Client: The target is an acylphosphatase from Bacillota, with this sequence: MRISCYAQASGRVQGVGFRYFVLREATQHGIGGWVRNCEDGSVQMLLQGEEEAVQLLLQRIREGTVWIQVENLTVQYPDNDTVPQEREFSIRY
The starting design is a 93-residue minibinder: MSLEKFLELLEQHKREHGTDEVNLDDDMVISVIPKDGGALIKVKQNVGGEKEVQELYLSPEKLKEVLENVDESIESPAHLVFELANYAFKAAQ

Structure prediction before any mutation:
């Protein structure tokens, strides 16, 4: 089942390769959407794809890397029909 | 990942960009430099305006061990250096 997920990560998430990490993971698993840095130090993203793939990506985000340390991850699941579909995954500035 | 492919991807990047430095889209720079049969890893980050620099040398034996955790299907030098560095630094602490 294809879903849309809005997520926002806080913690040690800017300047540590997080947007690259999300871009890479999303692209490898056929997930569309975008990721961007927010002025408050958090990172926002839209993840669109098969539910299992999106959930796995969220889990990888929660795990982080030696540099990426997600302290809080909030998620929202709007009706996929109400969210513009992204053809690919991109970093927004 | 085989040592042969590892070296090939690093040479590919250096040939294409004229430097061993790999820039990620998050103000993070990783260099992986073959040295004495092993590899020197340098990571530069700018977190909240604070520059951070980390270095780690992998002996030939340690490089082989770390490469076992790097997916052979990786074709991107950026993906290679990000994954290699993450595993190497995680294993060190």
């Amino acid at each position: 089942m294809r879903i849309s997920c809005y997520a926002q990560a806080s913690g040690r998430v800017q300047g540590v390769g997080f947007r690259y990490f999300v871009l890479r993971e999303a692209t490898q698993h056929g997930i569309g959407g975008w990721v961007r840095n927010c002025e408050d130090g958090s990172v926002q993203m839209l993840l669109q794809g098969e539910e299992e793939a999106v959930q796995l990506l969220l889990q990888r985000i929660r795990e982080g890397t030696v540099w990426i340390q997600v302290e809080n991850l909030t998620v929202q699941y709007p009706d996929n029909d109400t969210v513009p579909q992204e053809r690919e995954f991109s970093i927004r500035y | 990942m085989s040592l042969e492919k590892f070296l090939e991807l690093l040479e590919q990047h250096k040939r294409e960009h004229g430097t061993d430095e790999v820039n990620l889209d998050d103000d993070m720079v990783i260099s992986v430099i073959p040295k004495d049969g092993g590899a020197l890893i340098k990571v530069k980050q700018n977190v909240g305006g604070e520059k951070e620099v980390q270095e780690l040398y992998l002996s030939p034996e340690k490089l082989k061990e770390v490469l076992e955790n790097v997916d052979e299907s990786i074709e991107s030098p950026a993906h290679l250096v990000f994954e290699l560095a993450n595993y190497a630094f995680k294993a060190a602490q």
How does it sit on the target?

Consultant: All structures and binding effects here are inferred by computation, not observed. The binder uses its strands and third helix. Its M28, V43, Q45, A85 and N86 surround target W67, a loop residue to which binder Q54 hydrogen-bonds. Binder L24, A78 and H79 meet Y20 on a target helix, and binder F82 spans both aromatic rings. Binder D26 and E52 form salt bridges with target R19 and R12, respectively. Each variant is judged against the incumbent, the best design so far.

Client: What does L to K at position 24 do?

Consultant: It ranks far worse. The leucine, on the first strand, rests against target Y20, whereas the lysine variant has no reliable modelled placement. A charge probably suits this aromatic surface poorly.

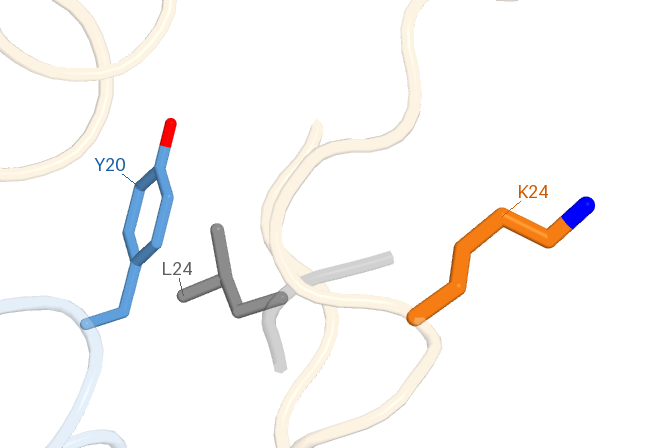
L to K at position 24 beside target Y20, with the old side chain gray, the new one orange and the target residue blue. Only one of the repeated predictions is pictured each time, with dashes for its possible hydrogen bonds; only those that persist from model to model count as bonds in the text.

Client: And N to W at position 86?

Consultant: Predicted affinity falls sharply. The asparagine, on the third helix, touches target T65 and W67 and hydrogen-bonds to the backbone of V66. Tryptophan lies against target F21, R24 and T65 instead, apparently too bulky to keep that hold on the loop.

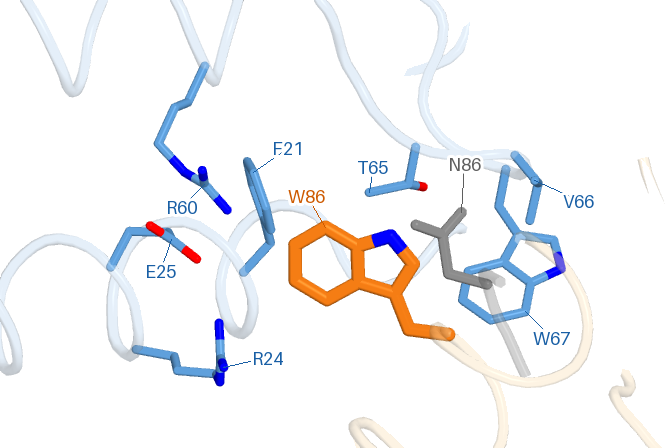
N to W at position 86, with target F21, R24, T65, V66 and W67.

Client: How about V to W at position 43?

Consultant: It is computed to be highly unfavorable, so the starting design stays. The third-strand valine touches target W67, and with tryptophan no dependable complex emerges. Crowding is a plausible cause.

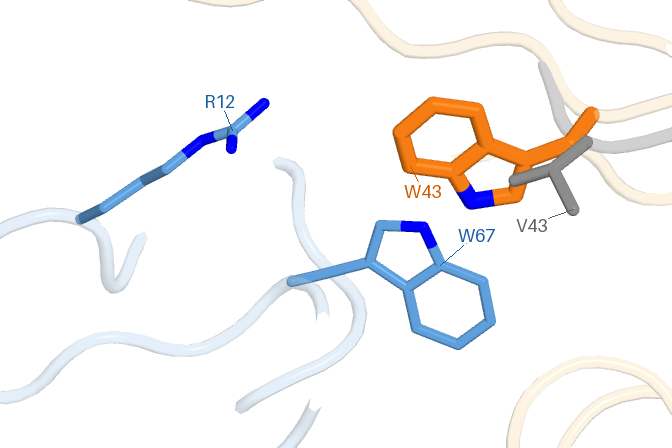
V to W at position 43, with target R12 and W67.

Client: What about L to F at position 24?

Consultant: Predicted affinity rises sharply, and this becomes the incumbent. Phenylalanine contacts target Y20 as leucine does, while binder A78 loses touch with it. A broad, nonpolar ring probably matches the tyrosine better than leucine, and much better than lysine.

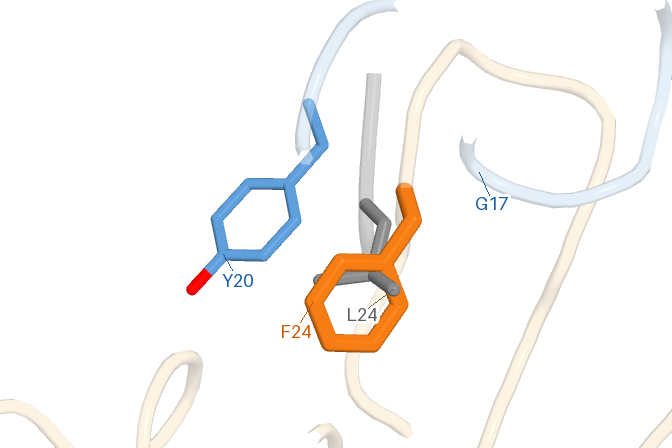
L to F at position 24, with target G17 and Y20.

Client: How does Q to L at position 45 fare?

Consultant: It ranks better and is carried forward. In the incumbent, this third-strand glutamine hydrogen-bonds to target R12 and touches W67. Leucine gives up the bond but reaches target V16 as well as W67, suggesting that nonpolar coverage is worth more here. Nearby, binder D27 gains a hydrogen bond to the backbone of target G15.

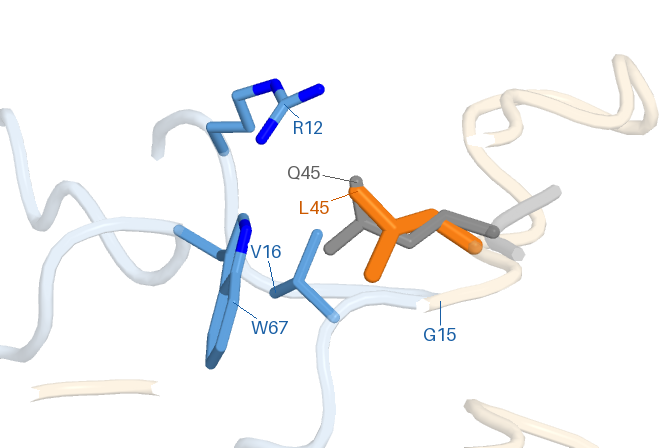
Q to L at position 45, with target R12, V16 and W67.

Client: What about E to D at position 83 together with A to G at position 85?

Consultant: The pair is predicted to be advantageous, and both join the incumbent. Aspartate keeps the salt bridge that glutamate now makes with target R24. Glycine only grazes target W67, where alanine rests against it, but binder M28, I30 and F82 gain contact with that ring. Removing a methyl may let it settle among them, though neither substitution can be credited alone.

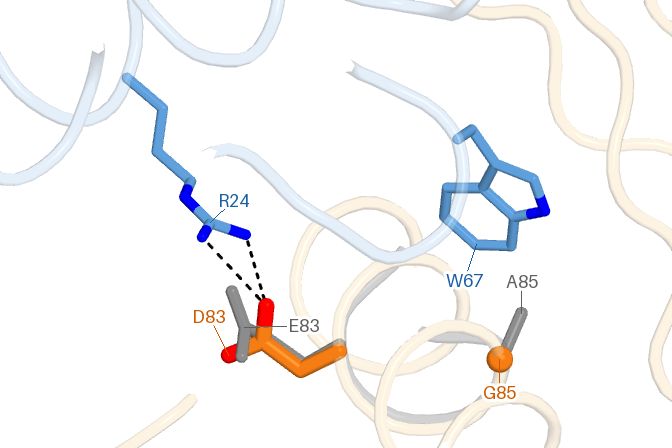
E to D at position 83 and A to G at position 85, with target R24 and W67.

Client: And V to Q at position 47 with G to I at position 85?

Consultant: This variant is far inferior by the score. Glutamine keeps valine's contact with target R12 and adds hydrogen bonds to it and to the backbone of Q14. Isoleucine presses on target W67, which loses binder I30 and F82. Refilling that space may displace the ring, but the two effects cannot be separated.

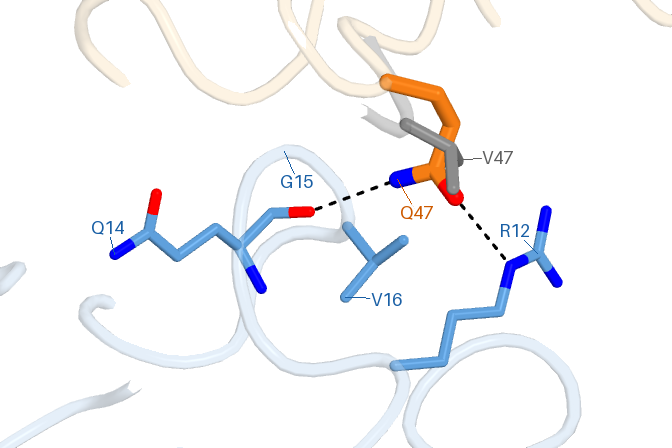
V to Q at position 47, with target R12 and Q14.

Client: What happens with N to E at position 86?

Consultant: It ranks worse. Glutamate retains the contacts with target T65 and W67 and the bond to the V66 backbone, and even adds a hydrogen bond to T65. The contacts do not explain the loss, although the longer side chain may fit with some strain.

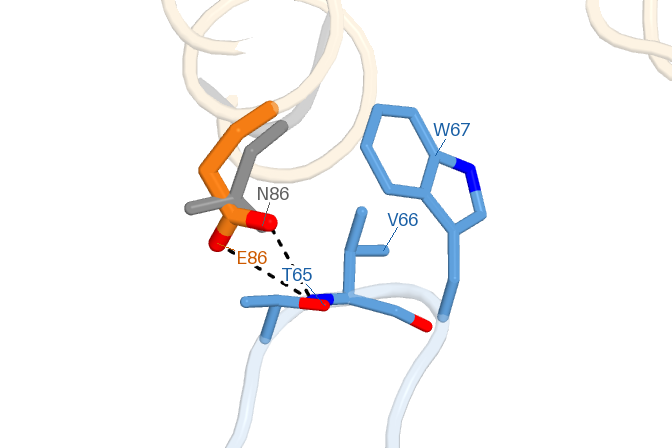
N to E at position 86, with target T65, V66 and W67.

Client: How does V to W at position 43 do in the present incumbent?

Consultant: It is predicted to be very damaging. Tryptophan touches target W67 as valine does, but binder Q54 loses its hydrogen bond to that ring, and binder L45 parts from target V16. The extra bulk seems to disturb its neighbors.

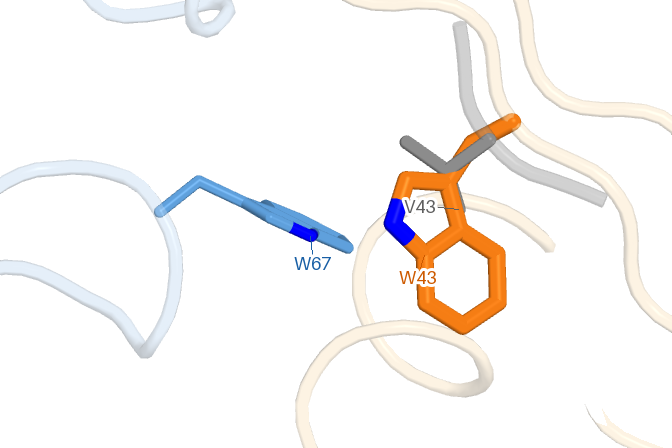
V to W at position 43, with target W67.

Client: What of F to L at position 82 plus N to H at position 86?

Consultant: Together they rank far worse. Leucine keeps target Y20 and W67 but lacks phenylalanine's reach to F21 and T65. Histidine preserves the bond to the target V66 backbone but loses W67. Either loss of packing could be responsible.

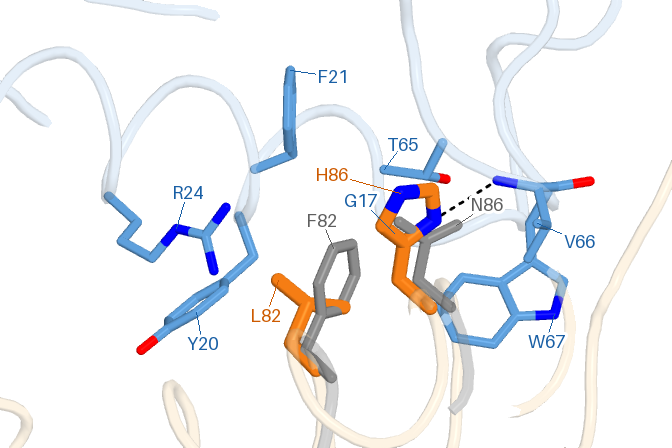
F to L at position 82 and N to H at position 86, with target Y20, F21, T65, V66 and W67.

Client: And E to R at position 52?

Consultant: Predicted affinity is about the same, so the incumbent stands. A salt bridge from the fourth strand to target R12 gives way to two neighboring positive charges. That pairing presumably contributes little, perhaps because water screens it.

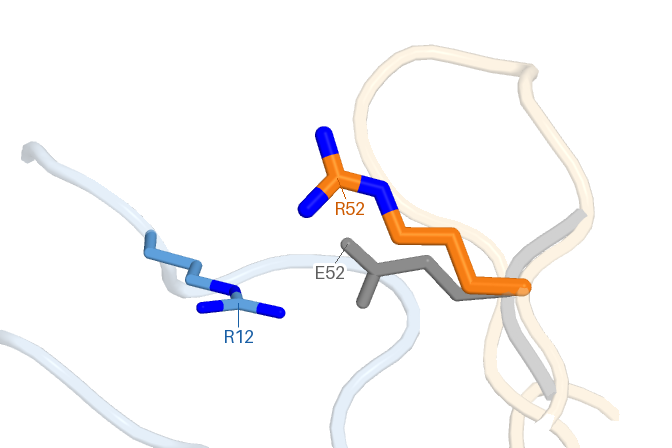
E to R at position 52, with target R12.

Client: What does H to D at position 79 do?

Consultant: It is predicted to be tolerated, without a gain, and is not kept. This third-helix histidine hydrogen-bonds to target R24 and, through its backbone, to Y20. Aspartate forms a salt bridge with R24 and also bonds to Y20, which looks like an even trade.

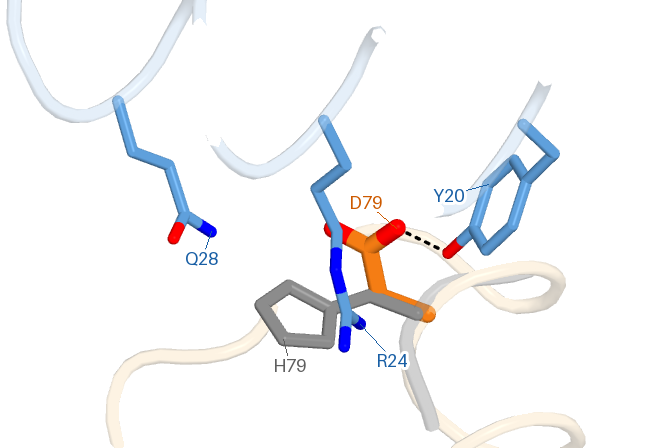
H to D at position 79, with target Y20, R24 and Q28.

Client: How about D to Q at position 27?

Consultant: The variant ranks about level, and aspartate stays. Both side chains, on the second strand, touch target G15, but glutamine loses the salt bridge to target R19. This charge pair also appears dispensable.

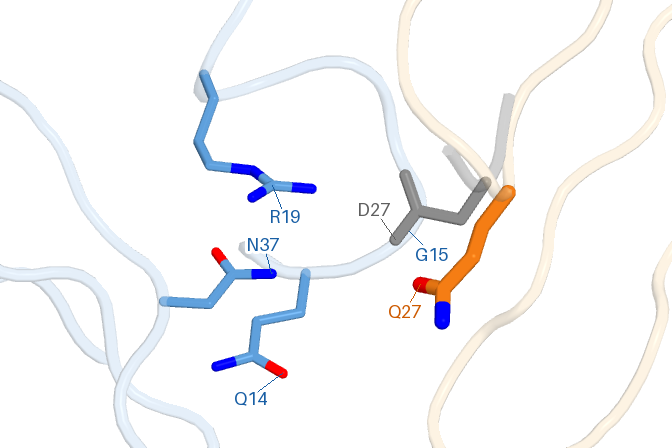
D to Q at position 27, with target G15 and R19.

Client: What follows from N to I at position 86?

Consultant: Predicted affinity falls. Isoleucine still lies against target T65 and W67, but its side chain cannot hydrogen-bond to the V66 backbone, which is probably part of the cost. Binder L45 and V47 also lose contact with target V16 and R12, respectively.

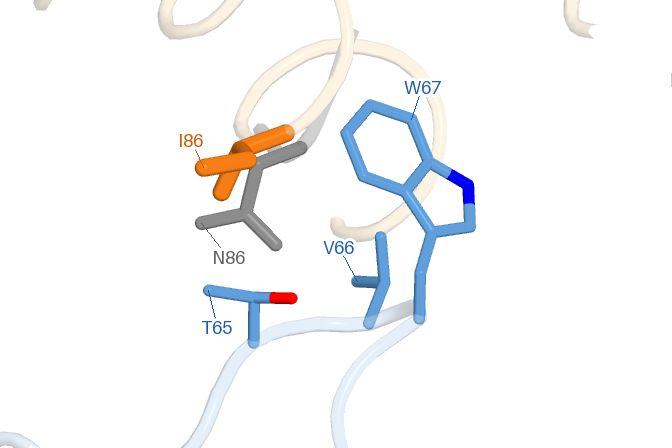
N to I at position 86, with target T65, V66 and W67.

Client: And N to Y at position 86?

Consultant: That is computed to be strongly unfavorable. Tyrosine keeps only target T65, losing both W67 and the bond to V66. As with tryptophan, a large ring seems unable to fit closely against this loop.

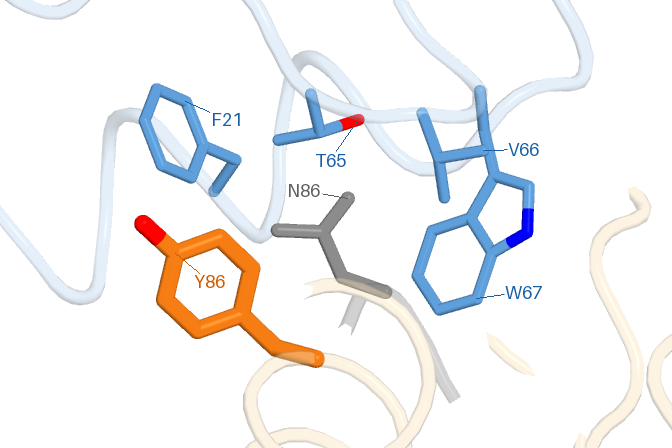
N to Y at position 86, with target F21, T65, V66 and W67.

Client: What about N to D at position 86?

Consultant: It is about equal by the score, leaving the incumbent in place. Aspartate reproduces asparagine's modelled contacts with target T65 and W67 and the bond to the V66 backbone. Since glutamate ranks worse with the same charge, a short, polar shape appears to be what matters.

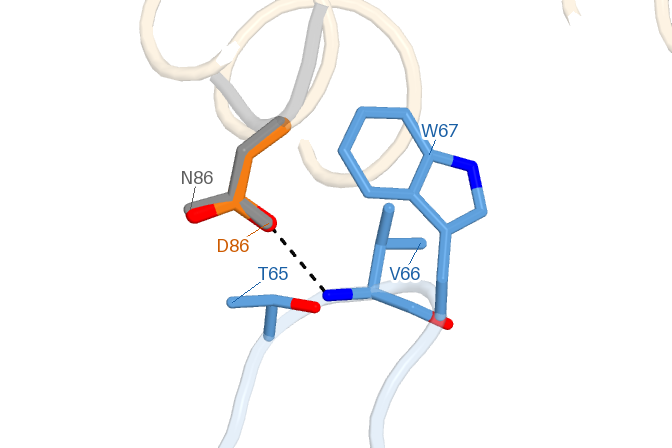
N to D at position 86, with target T65, V66 and W67.

Client: Which design comes out best overall?

Consultant: It is this one: MSLEKFLELLEQHKREHGTDEVNFDDDMVISVIPKDGGALIKVKLNVGGEKEVQELYLSPEKLKEVLENVDESIESPAHLVFDLGNYAFKAAQ
It carries L to F at position 24, Q to L at position 45, E to D at position 83 and A to G at position 85. It ranks far better than the start, and its interface is predicted with confidence.

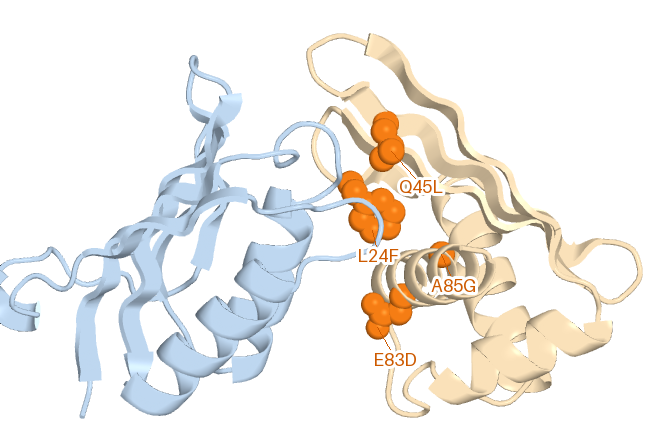
The whole final complex, with the target pale blue, the binder pale orange and the side chains that differ from the start as orange spheres.

Client: So what does this target want from a binder?

Consultant: The predictions favor close, mostly nonpolar packing around target Y20 and W67. On the binder, that means phenylalanine at 24 against Y20, leucine at 45 across target V16 and W67, and probably phenylalanine at 82 linking the two patches. Target W67 seems to need room, with a compact valine at binder position 43 and Q54 supplying a hydrogen bond. Glycine at 85 fits that picture, though its evidence comes only from paired substitutions. Position 86 favors a short polar residue, asparagine or aspartate, that meets the target V66 backbone.

Charge is more negotiable at binder positions 27, 52 and 79, and extra hydrogen bonds do not guarantee higher predicted affinity. The predictions argue against lysine at 24, tryptophan at 43, longer, nonpolar or aromatic side chains at 86 and, more tentatively, bulk at 85.